Student: The target is a DUF1652 domain-containing protein from Pseudomonas fluorescens.

Target sequence: MFLSALELRNIVESSFLPKRCQCTLSPDLLMTVKVYSDGETDQVDLLKTGIDAKSLNGCREINDLIATLRSDMQDRASIQTLHPDRQAL

Starting nanobody, numbered sequentially: QVQLQESGGGLVQAGGSLRLSCAASGSISGILGMGWYRQAPGKQRELVAAIFIMAFAPYANSVKGRFTISRDNAANTVYLQMNSLKPEDTAVYYCNVHEILASGRTEEYWGQGTQVTVSS

Co-folded model of the target and the binder:
Amino acid sequence: MFLSALELRNIVESSFLPKRCQCTLSPDLLMTVKVYSDGETDQVDLLKTGIDAKSLNGCREINDLIATLRSDMQDRASIQTLHPDRQAL
Amino acid sequence: QVQLQESGGGLVQAGGSLRLSCAASGSISGILGMGWYRQAPGKQRELVAAIFIMAFAPYANSVKGRFTISRDNAANTVYLQMNSLKPEDTAVYYCNVHEILASGRTEEYWGQGTQVTVSS
């Protein structure tokens, strides 16, 4: 087996330092990643649910996940800065 | 494009040590992770050690306590310090690098491989 659940969670959580990140796995191996904003706030920069951890069976898949999560976090922050709660301009 | 240059392989007696290096060069946007794989004749390629963006480094169980992976981010270089080598460590060792592009997409690169031979 490539990685334990604990190792996978450690990799994902550490990938966002210094931001606080909480990574959890359900019994069905569905991963949730929550990344908090900088500073003394509970504001969330990213919440991603439903990640199939069973598909993360190699370094490539894990690095692809991290790249996707970081891109999604930047896109969400840009959208909320310009158009909070609005889909269209 | 990223080019990988591996070095440090060779022939060593059991109980000896080797240090592998892999330098990434070219037009590099950023590196998410680096790792070492090995392939012995007639076997599938297996992960030896990886090191991710914040220095967390998983190892194969067969090398824990004997091998140490490290990276020098300023030099875009990954190292594998191999101590207490055994004949079972004989294989071609491959460097692996995952680049993150400005677009947010990833690219994967492999070295050409370096032979490590451990004689009894």

Tutor: All structures and binding outcomes here are computed, not measured.

Student: What happens with the nanobody mutations Gly33 to Pro in CDR1 and Pro58 to Val in CDR2?

Tutor: Computed binding goes up. Pro33 packs against target Asn63, which glycine only grazed, while Val58 keeps the contact with target Leu3. Binder Leu32 loses its contacts, but Ile53 reaches target Arg70. Either mutation could be responsible, and both enter the parent sequence.

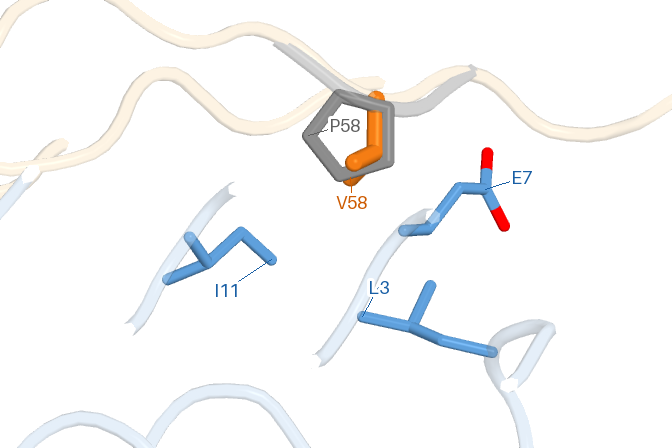
Pro58 to Val near target Leu3, Glu7 and Ile11, with the old side chain gray, the new orange and the target blue. Only one of the repeated predictions is pictured each time, with dashes for its possible hydrogen bonds; the text follows the consensus of the predictions, so the two can differ.

Student: Next, Met54 to Gly in CDR2 and Thr106 to Ser in CDR3?

Tutor: A predicted gain, so both are kept. Position 54 gives up packing on target Ser14 and Leu17, while Ser106 retains the hydrogen bond to target Asp64 with less packing. Those lost contacts don't explain the improvement.

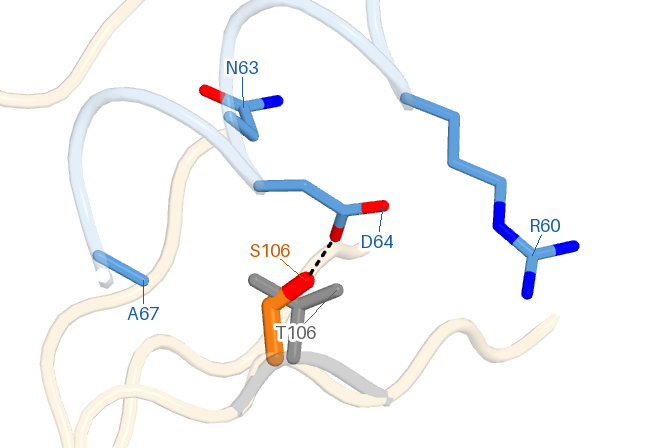
Thr106 to Ser near target Arg60, Asn63, Asp64 and Ala67.

Student: And Gly54 to Lys with Gly104 to Val?

Tutor: Computed binding drops sharply. Lys54 reaches target Ser14 and Leu17, and the Val104 backbone hydrogen-bonds to target Thr68. However, binder Phe52 loses target Ile62 and Asn63, and binder Arg105 approaches target Arg60, possibly causing repulsion.

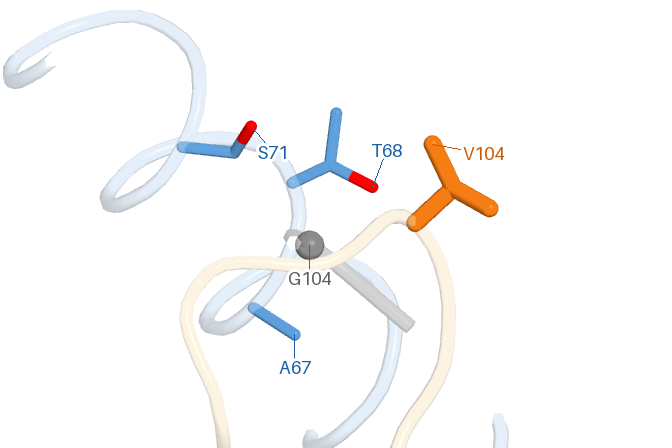
Gly104 to Val near target Ala67, Thr68 and Ser71.

Student: What about Val58 to Trp and His98 to Tyr?

Tutor: The predicted loss is large. Trp58 adds target Phe2, and Tyr98, in CDR3, trades target Asn63 for Cys59. Meanwhile binder Ile53 leaves target Ser15 and binder Phe56 leaves target Glu7, suggesting that the bigger rings displace CDR2.

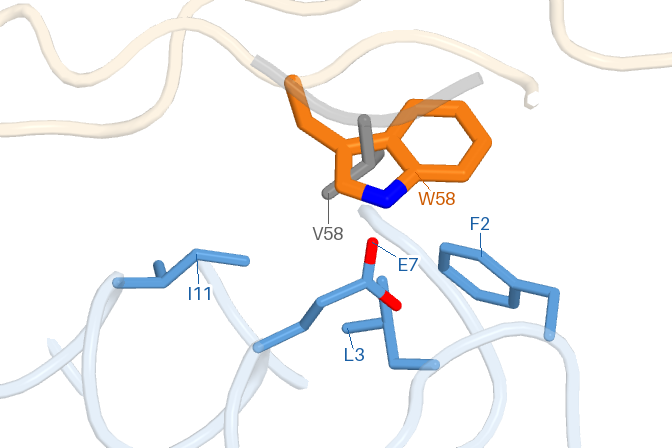
Val58 to Trp near target Phe2, Leu3, Glu7 and Ile11.

Student: Ile31 to Met, together with Phe52 to Leu?

Tutor: Computed binding falls steeply, and no reliable bound structure emerges. Ile31 only brushed target Arg70, whereas Phe52 rested against target Ile11, Cys59, Ile62 and Asn63. Leucine may fill that largely hydrophobic patch poorly, though its effect isn't isolated.

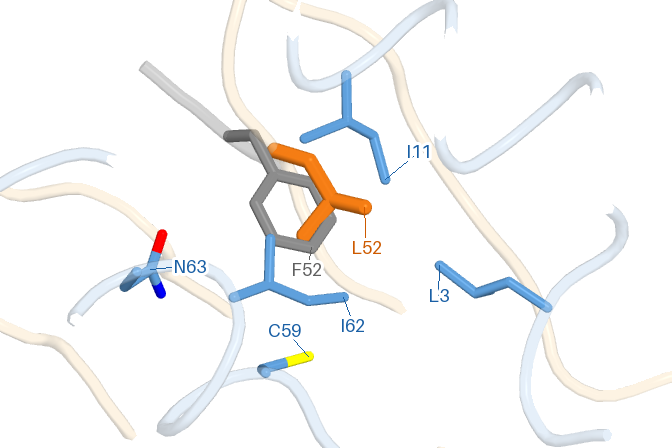
Phe52 to Leu, laid onto the parent's pose, near target Ile11, Cys59, Ile62 and Asn63.

Student: How do Ala102 to Thr and Arg105 to Ser fare?

Tutor: Computed binding is essentially unchanged. Both CDR3 positions skim the target before and after, 102 near Ser71 and 105 near Ala67, so they probably contribute little. The parent sequence stays.

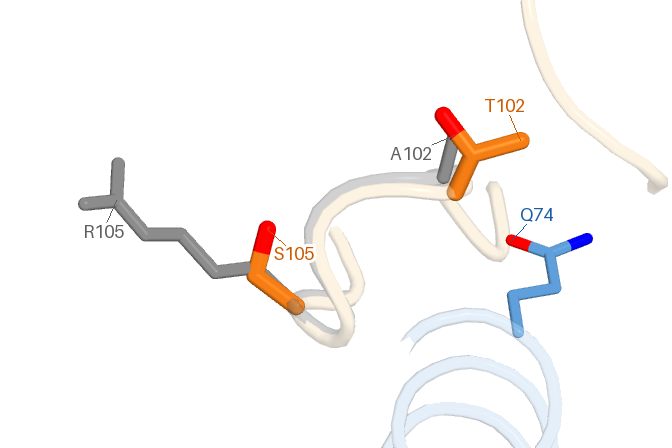
Ala102 to Thr and Arg105 to Ser, with target Gln74.

Student: Gly54 to Asn plus His98 to Ser?

Tutor: That brings a large predicted loss, although Asn54 hydrogen-bonds to target Ser14 and Ser98 to target Asn63. Serine lacks histidine's packing against target Arg60, but the cost could equally come from replacing the flexible glycine.

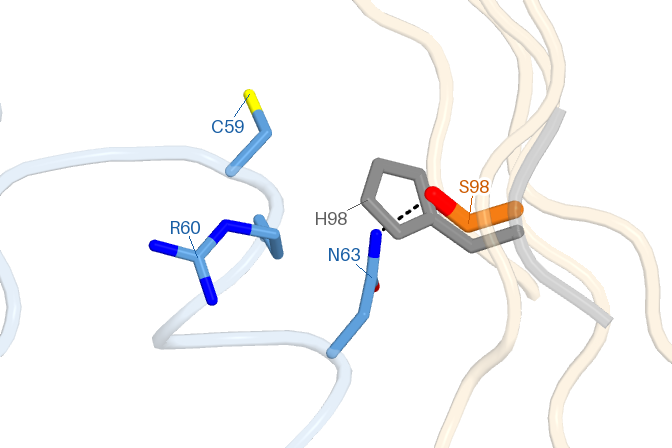
His98 to Ser near target Cys59, Arg60 and Asn63.

Student: What of His98 to Asn with Ile100 to Glu?

Tutor: Predicted binding holds about level. Glu100 keeps isoleucine's contact with target Ala67 and adds a salt bridge to target Arg70, while Asn98 loses the packing on target Arg60. These effects may cancel, and neither mutation is carried forward.

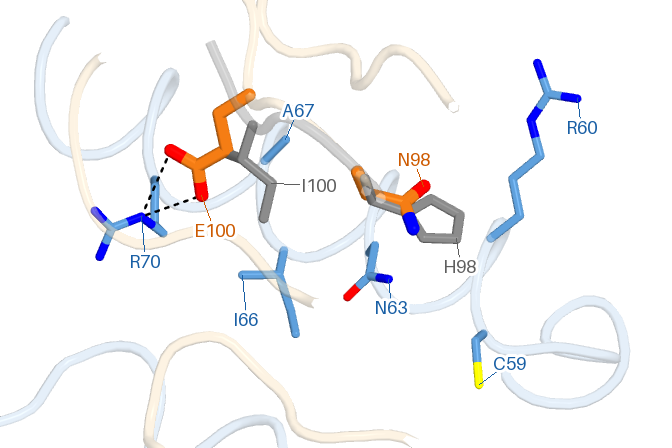
Ile100 to Glu and His98 to Asn near target Arg60, Asn63, Ala67 and Arg70.

Student: Then Gly54 to Met and Ile100 to Leu?

Tutor: Computed binding goes far down, with no trustworthy pose. Met54 was accommodated in the starting design, so leucine may fit poorly against target Ala67, but the cause remains uncertain.

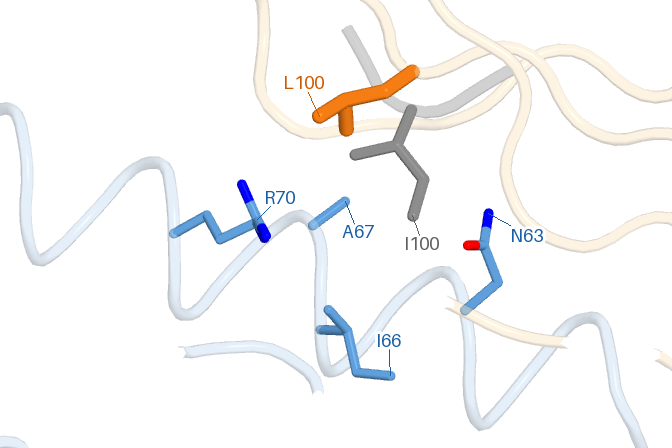
Ile100 to Leu near target Asn63, Ile66, Ala67 and Arg70.

Student: Phe52 to Ser and Gly54 to Val?

Tutor: A heavy predicted loss, and the complex cannot be modelled confidently. Small, polar serine would leave target Ile11 and Ile62 poorly covered, and branched valine may strain CDR2.

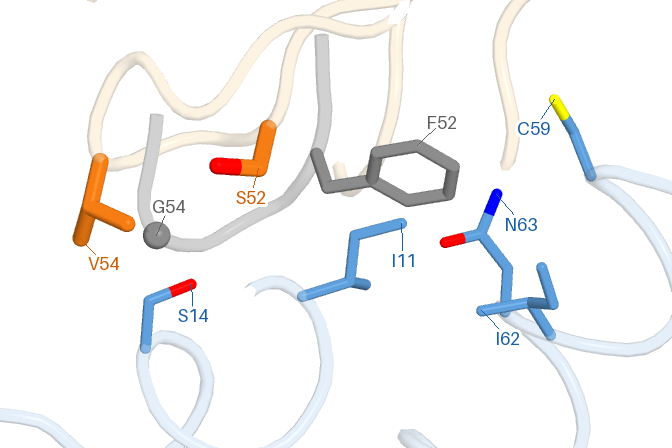
Phe52 to Ser and Gly54 to Val, laid onto the parent's pose, near target Ile11, Ser14, Cys59 and Ile62.

Student: How about Val58 to His with Gly104 to Asn?

Tutor: Computed binding goes down. His58 keeps target Leu3, adds Phe2 and hydrogen-bonds to Glu7, while Asn104 presses on target Thr68, which glycine scarcely met. These added contacts don't account for the loss.

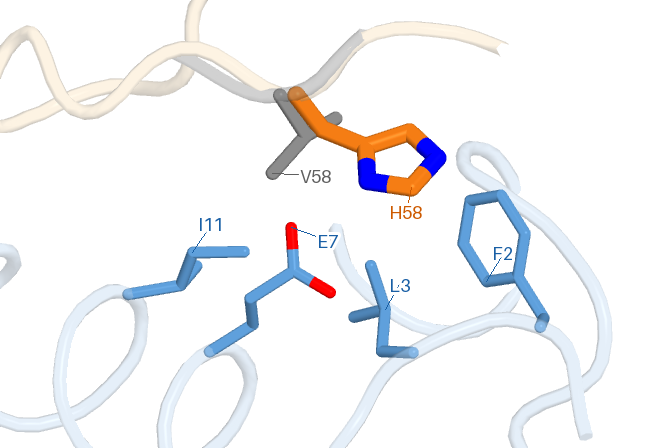
Val58 to His near target Phe2, Leu3, Glu7 and Ile11.

Student: And Ala55 to Gly with Ile100 to Glu?

Tutor: The pair gives a predicted gain and joins the parent sequence. Glu100 again bridges to target Arg70, and the backbones of binder Gly104 and Ser106 again hydrogen-bond to target Thr68 and Asp64. This time His98 remains and hydrogen-bonds to target Asn63. Position 55 has no lasting target contact either way, though glycine might help by relaxing the loop.

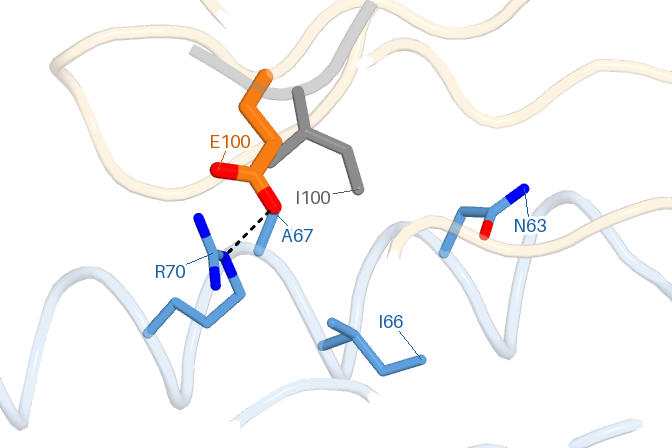
Ile100 to Glu near target Asn63, Ile66, Ala67 and Arg70.

Student: What follows from Phe52 to Trp and Phe56 to Ser?

Tutor: Computed binding declines sharply. Trp52 loses target Asn63, and Ser56 loses target Glu7 while gaining hydrogen bonds to target Ser14 and the Asn10 backbone. Those bonds may poorly replace a ring covering target Ile11, or tryptophan may be too bulky.

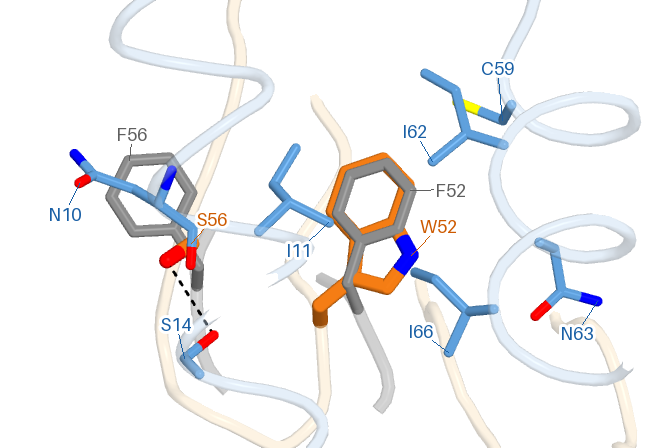
Phe52 to Trp and Phe56 to Ser near target Asn10, Ile11, Ser14, Cys59 and Ile62.

Student: Phe52 to Tyr alongside Arg105 to Ile?

Tutor: The predicted loss is severe, with no dependable pose. Arg105 hardly touched the target, so suspicion falls on tyrosine, whose hydroxyl may not fit the patch around target Ile11 and Ile62.

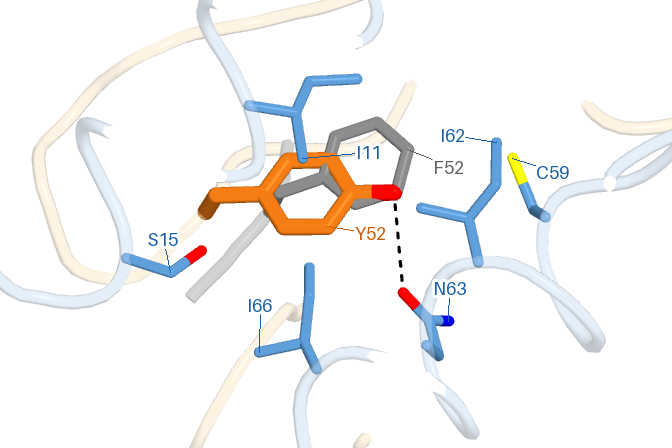
Phe52 to Tyr near target Ile11, Cys59, Ile62 and Asn63.

Student: What about Phe56 to Asn and Arg105 to Met?

Tutor: Computed binding goes down a long way. Asn56 keeps target Asn10 and Ile11 but loses Glu7, and binder Ser106 loses its backbone bond to target Asp64. With position 105 still peripheral, the missing ring is the likelier cause.

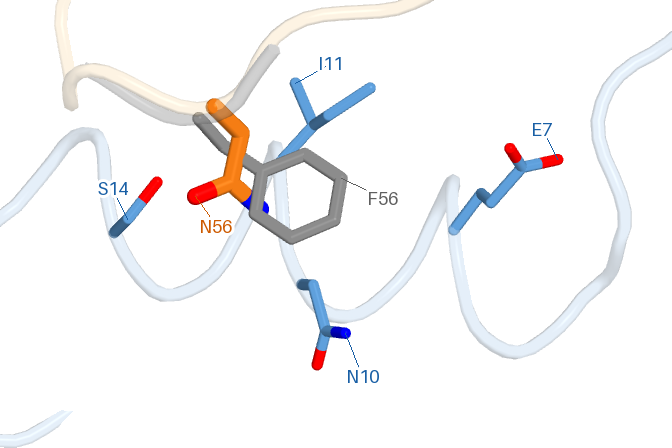
Phe56 to Asn near target Glu7, Asn10, Ile11 and Ser14.

Student: And Ile53 to Gln with Val58 to His?

Tutor: A large predicted loss. Gln53 only grazes target Ser15 and Arg70, where isoleucine packed against both. His58 repeats its earlier contacts with target Phe2, Leu3 and Glu7. This loss is deeper than that of the earlier His58 variant, suggesting that Ile53's packing matters.

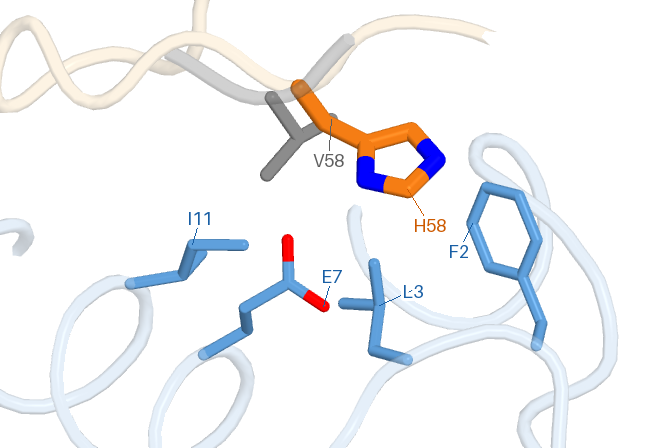
Val58 to His near target Phe2, Leu3, Glu7 and Ile11.

Student: Which design comes out best?

Tutor: The one carrying Gly33 to Pro, Met54 to Gly, Ala55 to Gly, Pro58 to Val, Ile100 to Glu and Thr106 to Ser. Its computed binding is far above the start's, and its interface is confidently modelled.

Final sequence: QVQLQESGGGLVQAGGSLRLSCAASGSISGILPMGWYRQAPGKQRELVAAIFIGGFAVYANSVKGRFTISRDNAANTVYLQMNSLKPEDTAVYYCNVHEELASGRSEEYWGQGTQVTVSS

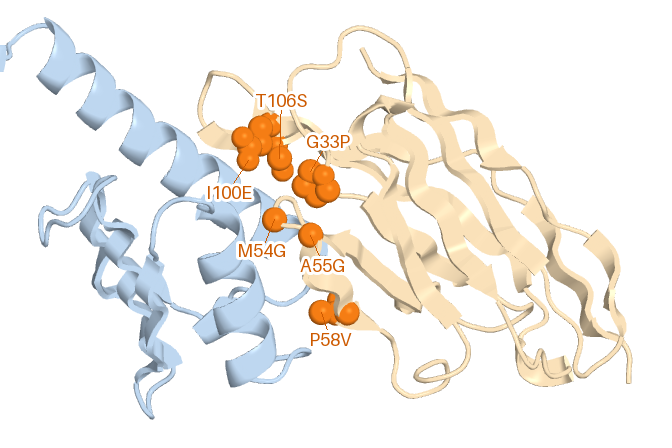
The final complex, with the target pale blue, the binder pale orange and side chains that differ from the start as orange spheres.

Student: What does this target want from a binder?

Tutor: Mutations came in pairs, so individual preferences are inferred. The predictions favor a hydrophobic CDR2: Phe52 against target Ile11, Cys59, Ile62 and Asn63, Phe56 over target Glu7, Asn10 and Ile11, Ile53 against target Ser15 and Arg70, and compact Val58 on target Leu3. Pro33 and framework Leu47 add packing on target Asn63 and Cys59, respectively.

In CDR3 they favor polar partners: His98 for target Arg60 and Asn63, acidic Glu100 for target Arg70, Ser106 for target Asp64, and the Gly104 backbone for target Thr68.

They disfavor replacing Phe52, even with another aromatic, putting polar residues at 53 or 56, placing rings at 58, or enlarging Gly54 or Gly104. Extra contacts alone often bring no predicted gain here.